Antibody Fv variants against a WxcM-like domain

The target was the WxcM-like C-terminal domain from Bacteroidota: MISIIPVEKAGEDERGSTHFFENDRTGQFIVAYRKQGSASGRHYHKGLSANKNPEKIILMQGEVTLNWFNVQGEEKGTEKIKAPALIAIEPYAWHEVIAETDIMILELNSFEDGNMDTFRV

The starting VH and VL, each numbered sequentially, were: VH: QVQLVQSGAEVKKPGASVKVSCKASGYTGTDVQAHWVRQAPGQGLEWMGRILPPVDNTKYAPRLQDRVTMTRDTSTSTVYMELSSLRSEDTAVYYCARLFPKDDIYNLYWGQGTTVTVSS VL: DVVMTQSPLSLPVTLGQPASISCKSSQSLLDNDGKNYLNWFQQRPGQSPRRLIYEALFRASGVPDRFSGSGSGTDFTLKISRVEAEDVGVYYCMQEIMIPETFGQGTRLEIK

The predicted pose of the binder on its target:
């Protein structure tokens, strides 16, 4: 239910590294900054929005703990994820993102996608 | 239908520990969040922490983090909160609050509360 | 920690009259899903709390429709359209966007 794909490294030099990923989404995207110790999400999506089927998030900076479980089954897990990473979250996976450091996230969806397709427990 | 029953009142001396239990009955599945909240006499509510039963992940209020432990026993549908190095200011009613799925709705249930008194 | 400030702290109300309770947070409770992570709880005398409102706007199961929530960002309101005797108790707002989750100080509703 959760796919964690390292964002592929194109190169590195004294200034840092360059990475890339493939994108299949258009429209409004969300950039979110979260302080260390914060928790985000605590919800699941039903796939009513195409951009939540699956939800795709780029962790651009920092480290997170992702807690998740299937609200319709027994699948579950806790993932420790370091930037850069592409995170795909399938419908009905309840998830909580805990910022272990200050983090920067790019969500490949709009506010409206979230507003129409977000459910809490 | 779902009923949460907490363990009985406790009287403790400073420096001791207390372990409060919260057993669920009338339910055939797993809760998805379990929280502990306390209330000192005449005071408001204070969140102490939570355990996520599906993954056994815990998070505690920072000011209690080095004294509190939350655990569970799946076989008895019971969650526990243990608070160590008790002080007089830990005198309070301790509540469990547990979120259970039912159809497409998640309901938050509360235990009856457990009075813990810390005195010399 | 997110500070939750309620006003008033004491609210005497005549039966059948409306009541309004304000809750202000020290930071926005609006998440990137377009939802506000603000709850309202009621604690009747001698009882455990119960949730009235979740996501700032929605009544929990079994809560009478005379209770309503409104607001976004940092400013939130709980309204009771017509106060009944059973509404006596203490009302708390609570945020769940940051750890630790935090409550307001409480508003004691009394019948005068």
């Amino acid at each position: 239910m959760i796919s964690i794909i390292p964002v592929e490294k194109a190169g590195e030099d004294e200034r840092g590294s360059t990475h890339f990923f493939e994108n299949d989404r258009t429209g409004q995207f969300i950039v979110a900054y979260r302080k260390q110790g914060s928790a985000s999400g605590r919800h699941y999506h039903k796939g009513l929005s195409a951009n939540k089927n699956p939800e795709k998030i780029i962790l651009m900076q920092g480290e997170v703990t992702l807690n998740w479980f299937n609200v319709q089954g027994e699948e579950k897990g806790t993932e420790k994820i370091k930037a850069p990473a592409l995170i795909a979250i399938e419908p009905y996976a309840w998830h909580e993102v805990i910022a272990e450091t200050d983090i920067m996230i790019l969500e490949l969806n709009s506010f409206e996608d979230g507003n129409m397709d977000t459910f809490r427990v | 239908q779902v009923q949460l029953v907490q363990s009985g009142a406790e009287v403790k001396k400073p420096g001791a520990s207390v372990k409060v239990s919260c057993k669920a009955s009338g339910y055939t599945g797993t809760d998805v969040q379990a929280h502990w909240v306390r209330q000192a006499p005449g005071q408001g509510l204070e969140w102490m922490g939570r355990i996520l039963p599906p993954v056994d992940n815990t998070k505690y209020a920072p000011r209690l983090q080095d004294r509190v432990t939350m655990t569970r026993d799946t076989s008895t549908s019971t969650v526990y909160m243990e608070l160590s190095s008790l002080r007089s200011e830990d005198t309070a009613v301790y509540y469990c609050a547990r979120l259970f799925p039912k159809d497409d709705i998640y309901n938050l249930y509360w235990g009856q509360g457990t009075t813990v008194t810390v005195s010399s | 920690d997110v500070v939750m400030t309620q006003s008033p702290l004491s609210l005497p109300v005549t039966l059948g009259q409306p009541a309004s309770i304000s809750c202000k947070s020290s930071q926005s409770l609006l998440d990137n899903d377009g939802k506000n992570y603000l709850n309202w709880f009621q604690q009747r005398p001698g009882q455990s709390p119960r949730r009235l409102i979740y996501e700032a706007l929605f009544r929990a199961s079994g809560v009478p429709d005379r209770f309503s929530g409104s607001g976004s960002g940092t400013d939130f309101t709980l309204k009771i359209s017509r106060v009944e005797a059973e509404d006596v108790g203490v009302y708390y707002c609570m945020q769940e966007i940051m750890i630790p989750e935090t409550f307001g100080q409480g508003t004691r509703l009394e019948i005068k």

Nothing here was measured; the structures and binding effects were all computational predictions.

Mutant 1. Where VL D31N+N32Y was made, predicted affinity fell sharply. VL Asp31 had formed a salt bridge with target Arg34, while VL Asn32 lay against target Ile30 and hydrogen-bonded to Glu107. No reliable pose emerged, perhaps because this polar patch tolerated the lost charge or added bulk poorly. The starting design remained the reference.

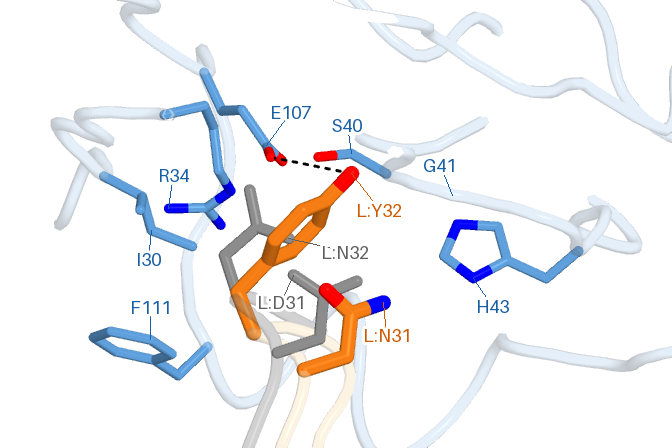
VL D31N+N32Y is shown with old side chains in gray, new ones in orange, and target residues, including Ile30, Arg34 and Glu107, in blue. These views use one predicted model apiece and draw its polar contacts as dashes; the description keeps to bonds found in a majority of the models.

Mutant 2. With VH P101L, the modelled binder held the target more firmly. The proline in CDR-H3 had made no lasting contact, whereas leucine reached target Val71, plausibly burying more nonpolar surface. Among other adjustments, VH Thr30 met target Phe69, and VH Val32 traded target Val121 for Trp94. This became the reference.

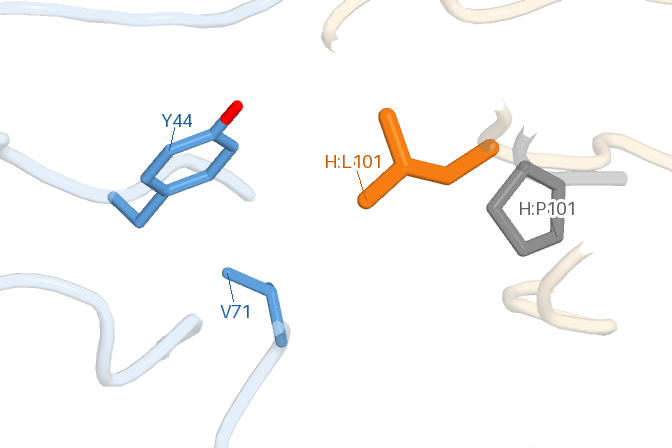
VH P101L is shown with target Tyr44 and Val71.

Mutant 3. According to the prediction, VL I99G bound worse than the reference. A main-chain hydrogen bond from VL Ile99 to target Gly37 disappeared, the pose moved, and VH Arg50 lost its salt bridge to target Glu96. Glycine can make the same backbone bond, so its flexibility may have loosened CDR-L3.

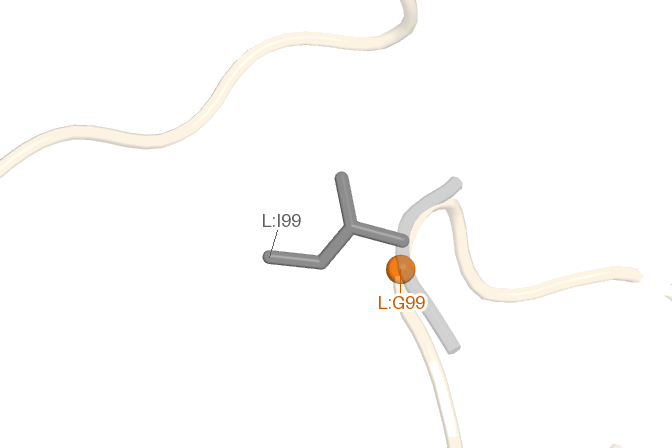
VL I99G is shown with the old binder overlaid on the new pose.

Mutant 4. Where VH V55Q + VL E96W was made, computed affinity plunged. VH Val55 had rested on target Asn67 and Gly77, and VL Glu96 had paired with target Arg42 and Arg120. Tryptophan could not offset those positive charges, a plausible cost, but the pose was too uncertain to interpret.

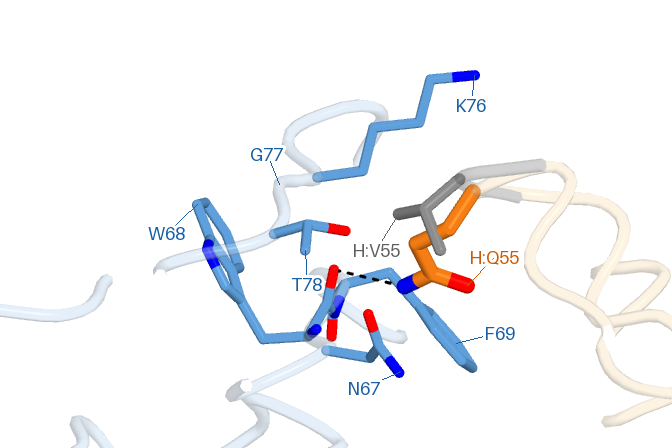
VH V55Q is shown with target Asn67, Lys76 and Gly77.

Mutant 5. With VH D104N + VL E55S+I97D, the predicted hold was far weaker. VH Asp104 had engaged target Tyr44 and Lys46, VL Glu55 had grazed target Arg120 and Val121, and VL Ile97 had paired backbones with target Ala39. Losing the salt bridge to Lys46 may have mattered, although no dependable pose showed what followed.

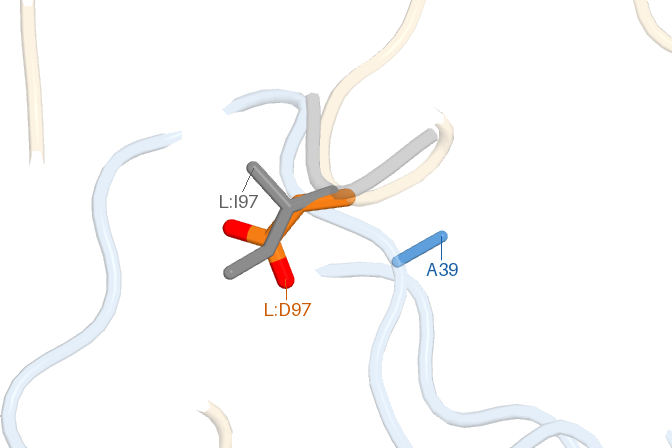
VL I97D is shown with target Ala39.

Mutant 6. The VH D104F+Y106F + VL E96D mutant was predicted to bind worse than the reference. VH Phe104 lay against target Gln72 and Tyr92, giving up the polar links to Tyr44 and Lys46. VH Phe106 kept much of the tyrosine's packing but lost hydrogen bonds to target Trp94 and the Phe119 backbone. The shorter VL Asp96 retained the salt bridge to target Arg120 but not Arg42. The new packing apparently failed to repay these polar losses.

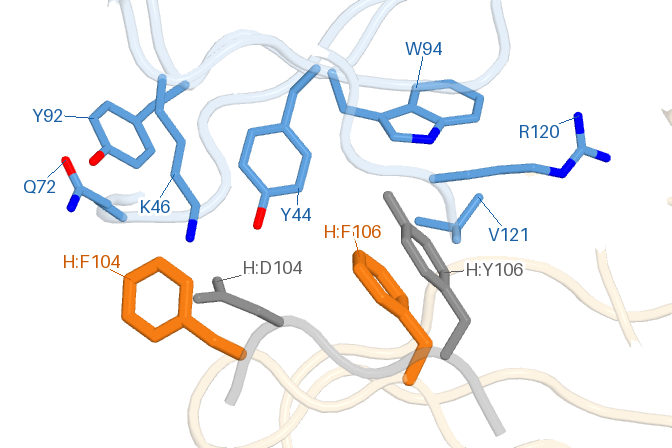
VH D104F+Y106F is shown with target Tyr44, Lys46, Gln72, Tyr92 and Trp94.

Mutant 7. Where VH N57T + VL E96V was made, expected affinity dropped steeply. VH Thr57 touched target Asn67 and Thr78 but lacked the asparagine's hydrogen bond to Asn67. VL Val96 offered target Arg42 only a backbone hydrogen bond, and the glutamate's salt bridges were gone. Either loss could have contributed.

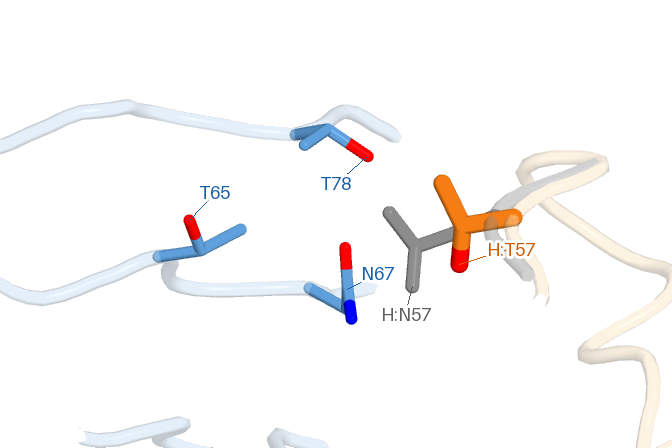
VH N57T is shown with target Thr65, Asn67 and Thr78.

Mutant 8. With VH V55L + VL N32Q, the modelled binder held on much less firmly. VH Leu55 stayed on target Asn67 but exchanged Gly77 for Lys76. VL Gln32 kept the hydrogen bond to target Glu107 but left Ile30. Longer side chains may have fitted poorly, though these modest contact changes hardly explained so large a decline.

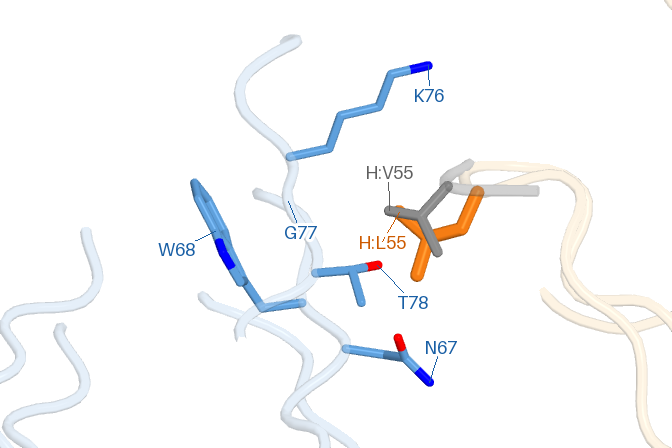
VH V55L is shown with target Asn67, Lys76 and Gly77.

Mutant 9. According to the prediction, VH T30I+P54L bound better than the reference. VH Ile30 kept the threonine's contact with target Phe69 and added Val71. VH Leu54, like proline, met target Phe69 and made a backbone hydrogen bond to Lys76. Fuller coverage of this hydrophobic patch probably helped, even as VL Glu96 lost its bridge to target Arg120. Both mutations were carried forward.

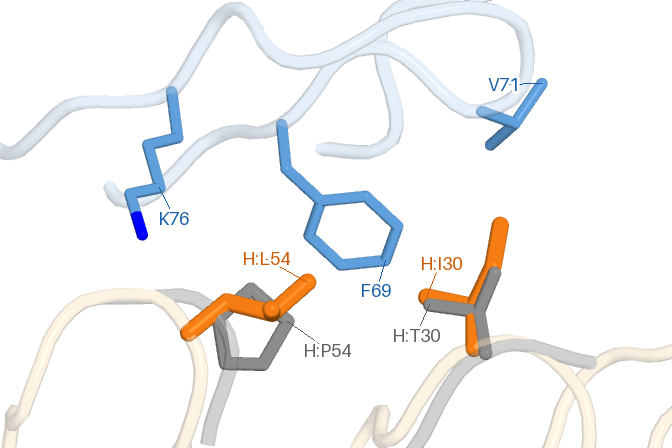
VH T30I+P54L is shown with target Phe69, Val71 and Lys76.

Mutant 10. Where VH Q33S+L54I + VL N36S was made, predicted affinity climbed. VH Ile54 preserved the leucine's contacts and also packed against target Lys76. VH Gln33 had only brushed target Arg42 and Glu96, while VL Asn36 and both new serines made no stable contact. Elsewhere, VH Leu101 replaced VH Tyr106 against target Tyr44. Packing may have improved, but no single mutation could be credited. This became the reference.

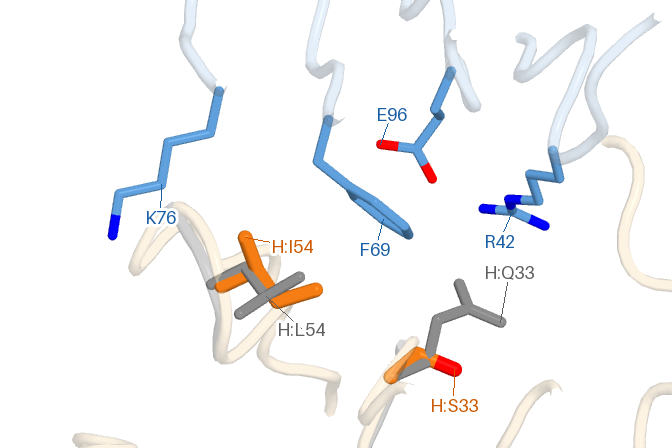
VH Q33S+L54I is shown with target Arg42, Phe69, Lys76 and Glu96.

Mutant 11. With VH L101N+Y106R + VL E96D, the computed grip weakened. VH Asn101 left target Tyr44 and Val71 for Val121. VH Arg106 gave up target Trp94 and sat near Arg120, where like charges probably repelled. VL Asp96 lacked the salt bridge to target Arg42, and VH Asp104 lost its links to target Tyr44 and Lys46.

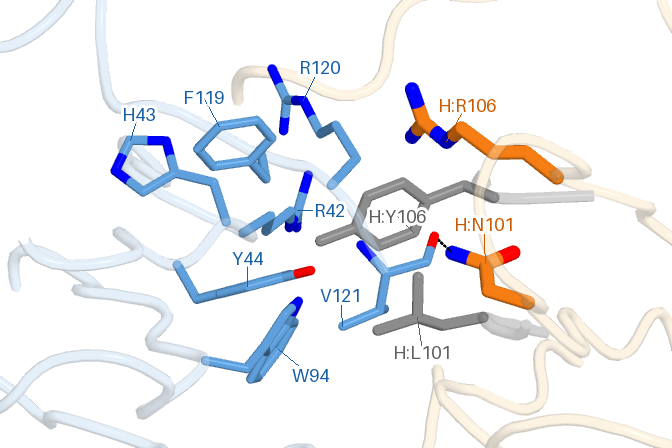
VH L101N+Y106R is shown with target Tyr44, Trp94, Arg120 and Val121.

Mutant 12. The VH R50S+I54F mutant was predicted to bind far worse than the reference. Serine removed a positive charge near target Arg42, but also a salt bridge to target Glu96, which VH Lys59 took over. VH Phe54 additionally reached target Trp68 and Trp94, while VH Leu52 lost Trp94. The ring may have gained its contacts by crowding a neighbor.

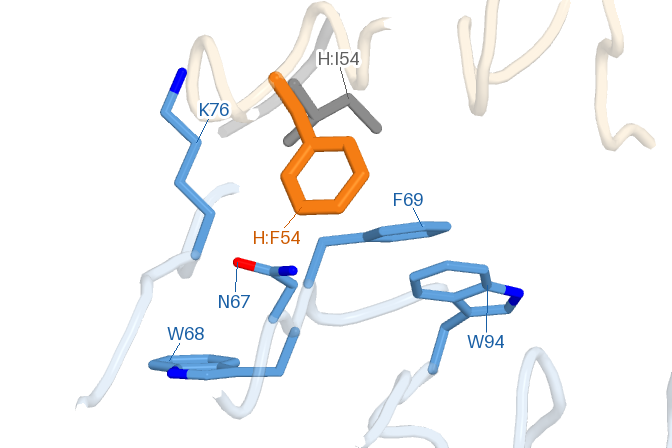
VH I54F is shown with target Trp68, Phe69, Lys76 and Trp94.

Mutant 13. Where VH I54P+N57T was made, modelled affinity declined. VH Pro54 kept the backbone bond to target Lys76 but no longer packed against it, and VH Thr57 left target Asn67 for Thr78. As in mutant 7, threonine lacked the hydrogen bond to Asn67, suggesting that the asparagine's amide suited this spot.

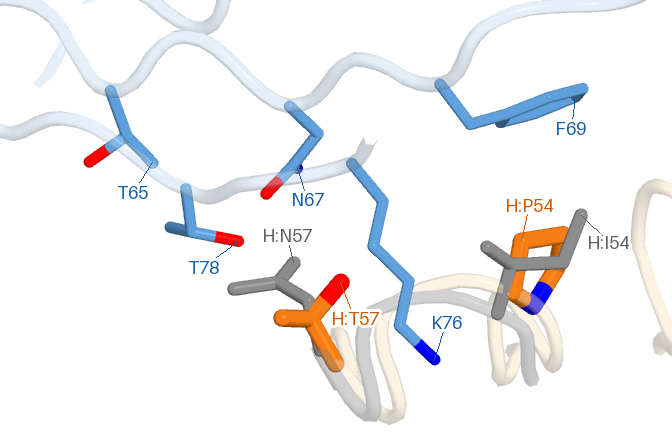
VH I54P+N57T is shown with target Asn67, Phe69, Lys76 and Thr78.

Mutant 14. With VH I30V + VL I97T, the binder was expected to hold the target less firmly. The smaller VH Val30 still touched target Phe69 and Val71. VL Thr97 exchanged the main-chain pairing with target Ala39 for a backbone bond to Arg42. CDR-L3 may have sat less well, but contacts changed elsewhere too, leaving the cause open.

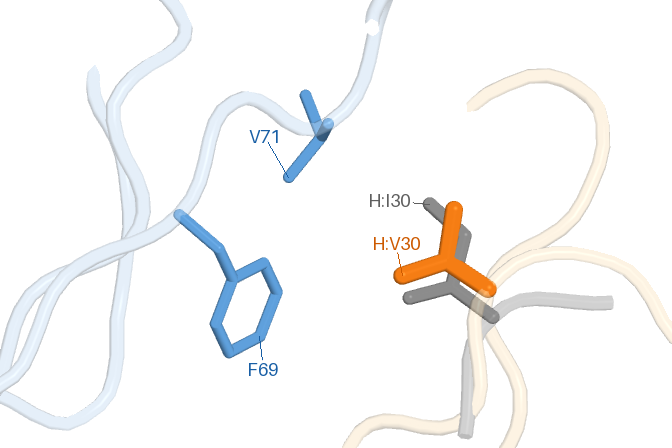
VH I30V is shown with target Phe69 and Val71.

Mutant 15. According to the prediction, VL K35Y bound about as well as the reference. The lysine had only skimmed target Asn115 and Thr118, whereas tyrosine lay against Arg120 and hydrogen-bonded to it. These new contacts brought no evident benefit, and the mutation was not kept.

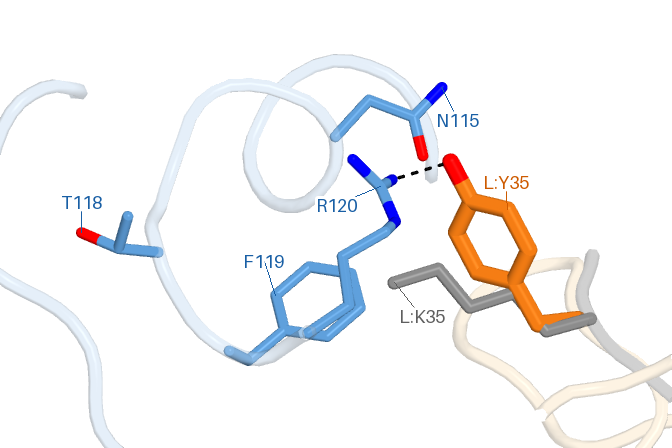
VL K35Y is shown with target Asn115, Thr118 and Arg120.

Mutant 16. Where VH V32Y+N57L + VL G34S was made, predicted affinity fell heavily. VH Val32 had nestled against target Phe69 and Trp94, VH Asn57 had hydrogen-bonded to target Asn67, and VL Gly34 had scarcely reached target Phe111. Crowding by tyrosine or loss of the amide seemed plausible causes, but no trustworthy pose was available to check them.

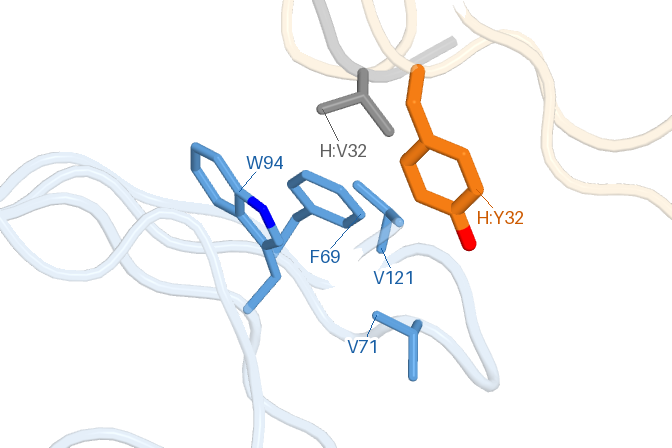
VH V32Y is shown with target Phe69, Val71, Trp94 and Val121.

The best design was mutant 10, carrying VH T30I+Q33S+P54I+P101L + VL N36S. It was predicted to bind far better than the start, with a confidently modelled interface.

Its sequence was: VH: QVQLVQSGAEVKKPGASVKVSCKASGYTGIDVSAHWVRQAPGQGLEWMGRILPIVDNTKYAPRLQDRVTMTRDTSTSTVYMELSSLRSEDTAVYYCARLFLKDDIYNLYWGQGTTVTVSS VL: DVVMTQSPLSLPVTLGQPASISCKSSQSLLDNDGKSYLNWFQQRPGQSPRRLIYEALFRASGVPDRFSGSGSGTDFTLKISRVEAEDVGVYYCMQEIMIPETFGQGTRLEIK

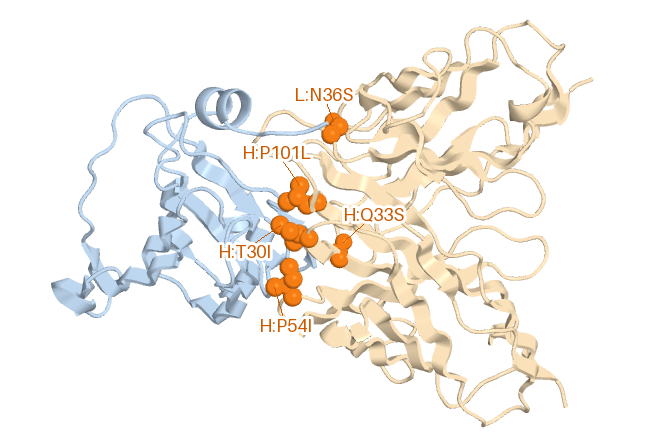
The final complex is shown with the target in pale blue, the binder in pale orange, and side chains differing from the start as orange spheres.

The predictions favored aliphatic side chains around target Phe69, Val71, Trp94 and Tyr44: VH Ile30, Val32, Leu52, Ile54 and Leu101, of which only Leu101 was tested alone. They also favored keeping polar partners: VH Asn57 for target Asn67, VH Asp104 for target Lys46, VH Arg50 for target Glu96, VL Asp31 and Asn32 for target Arg34 and Glu107, and VL Glu96 for target Arg42. VL Ile97 and Ile99 supplied backbone pairing with the target strand from Gly37 to Ala39.

The predictions argued against glycine at VL 99. Less directly, since the mutations came in combinations, they argued against replacing VL Glu96 or VH Asn57, placing a positive charge at VH 106 beside target Arg120, and putting aromatic rings at VH 32, VH 54 or VL 32.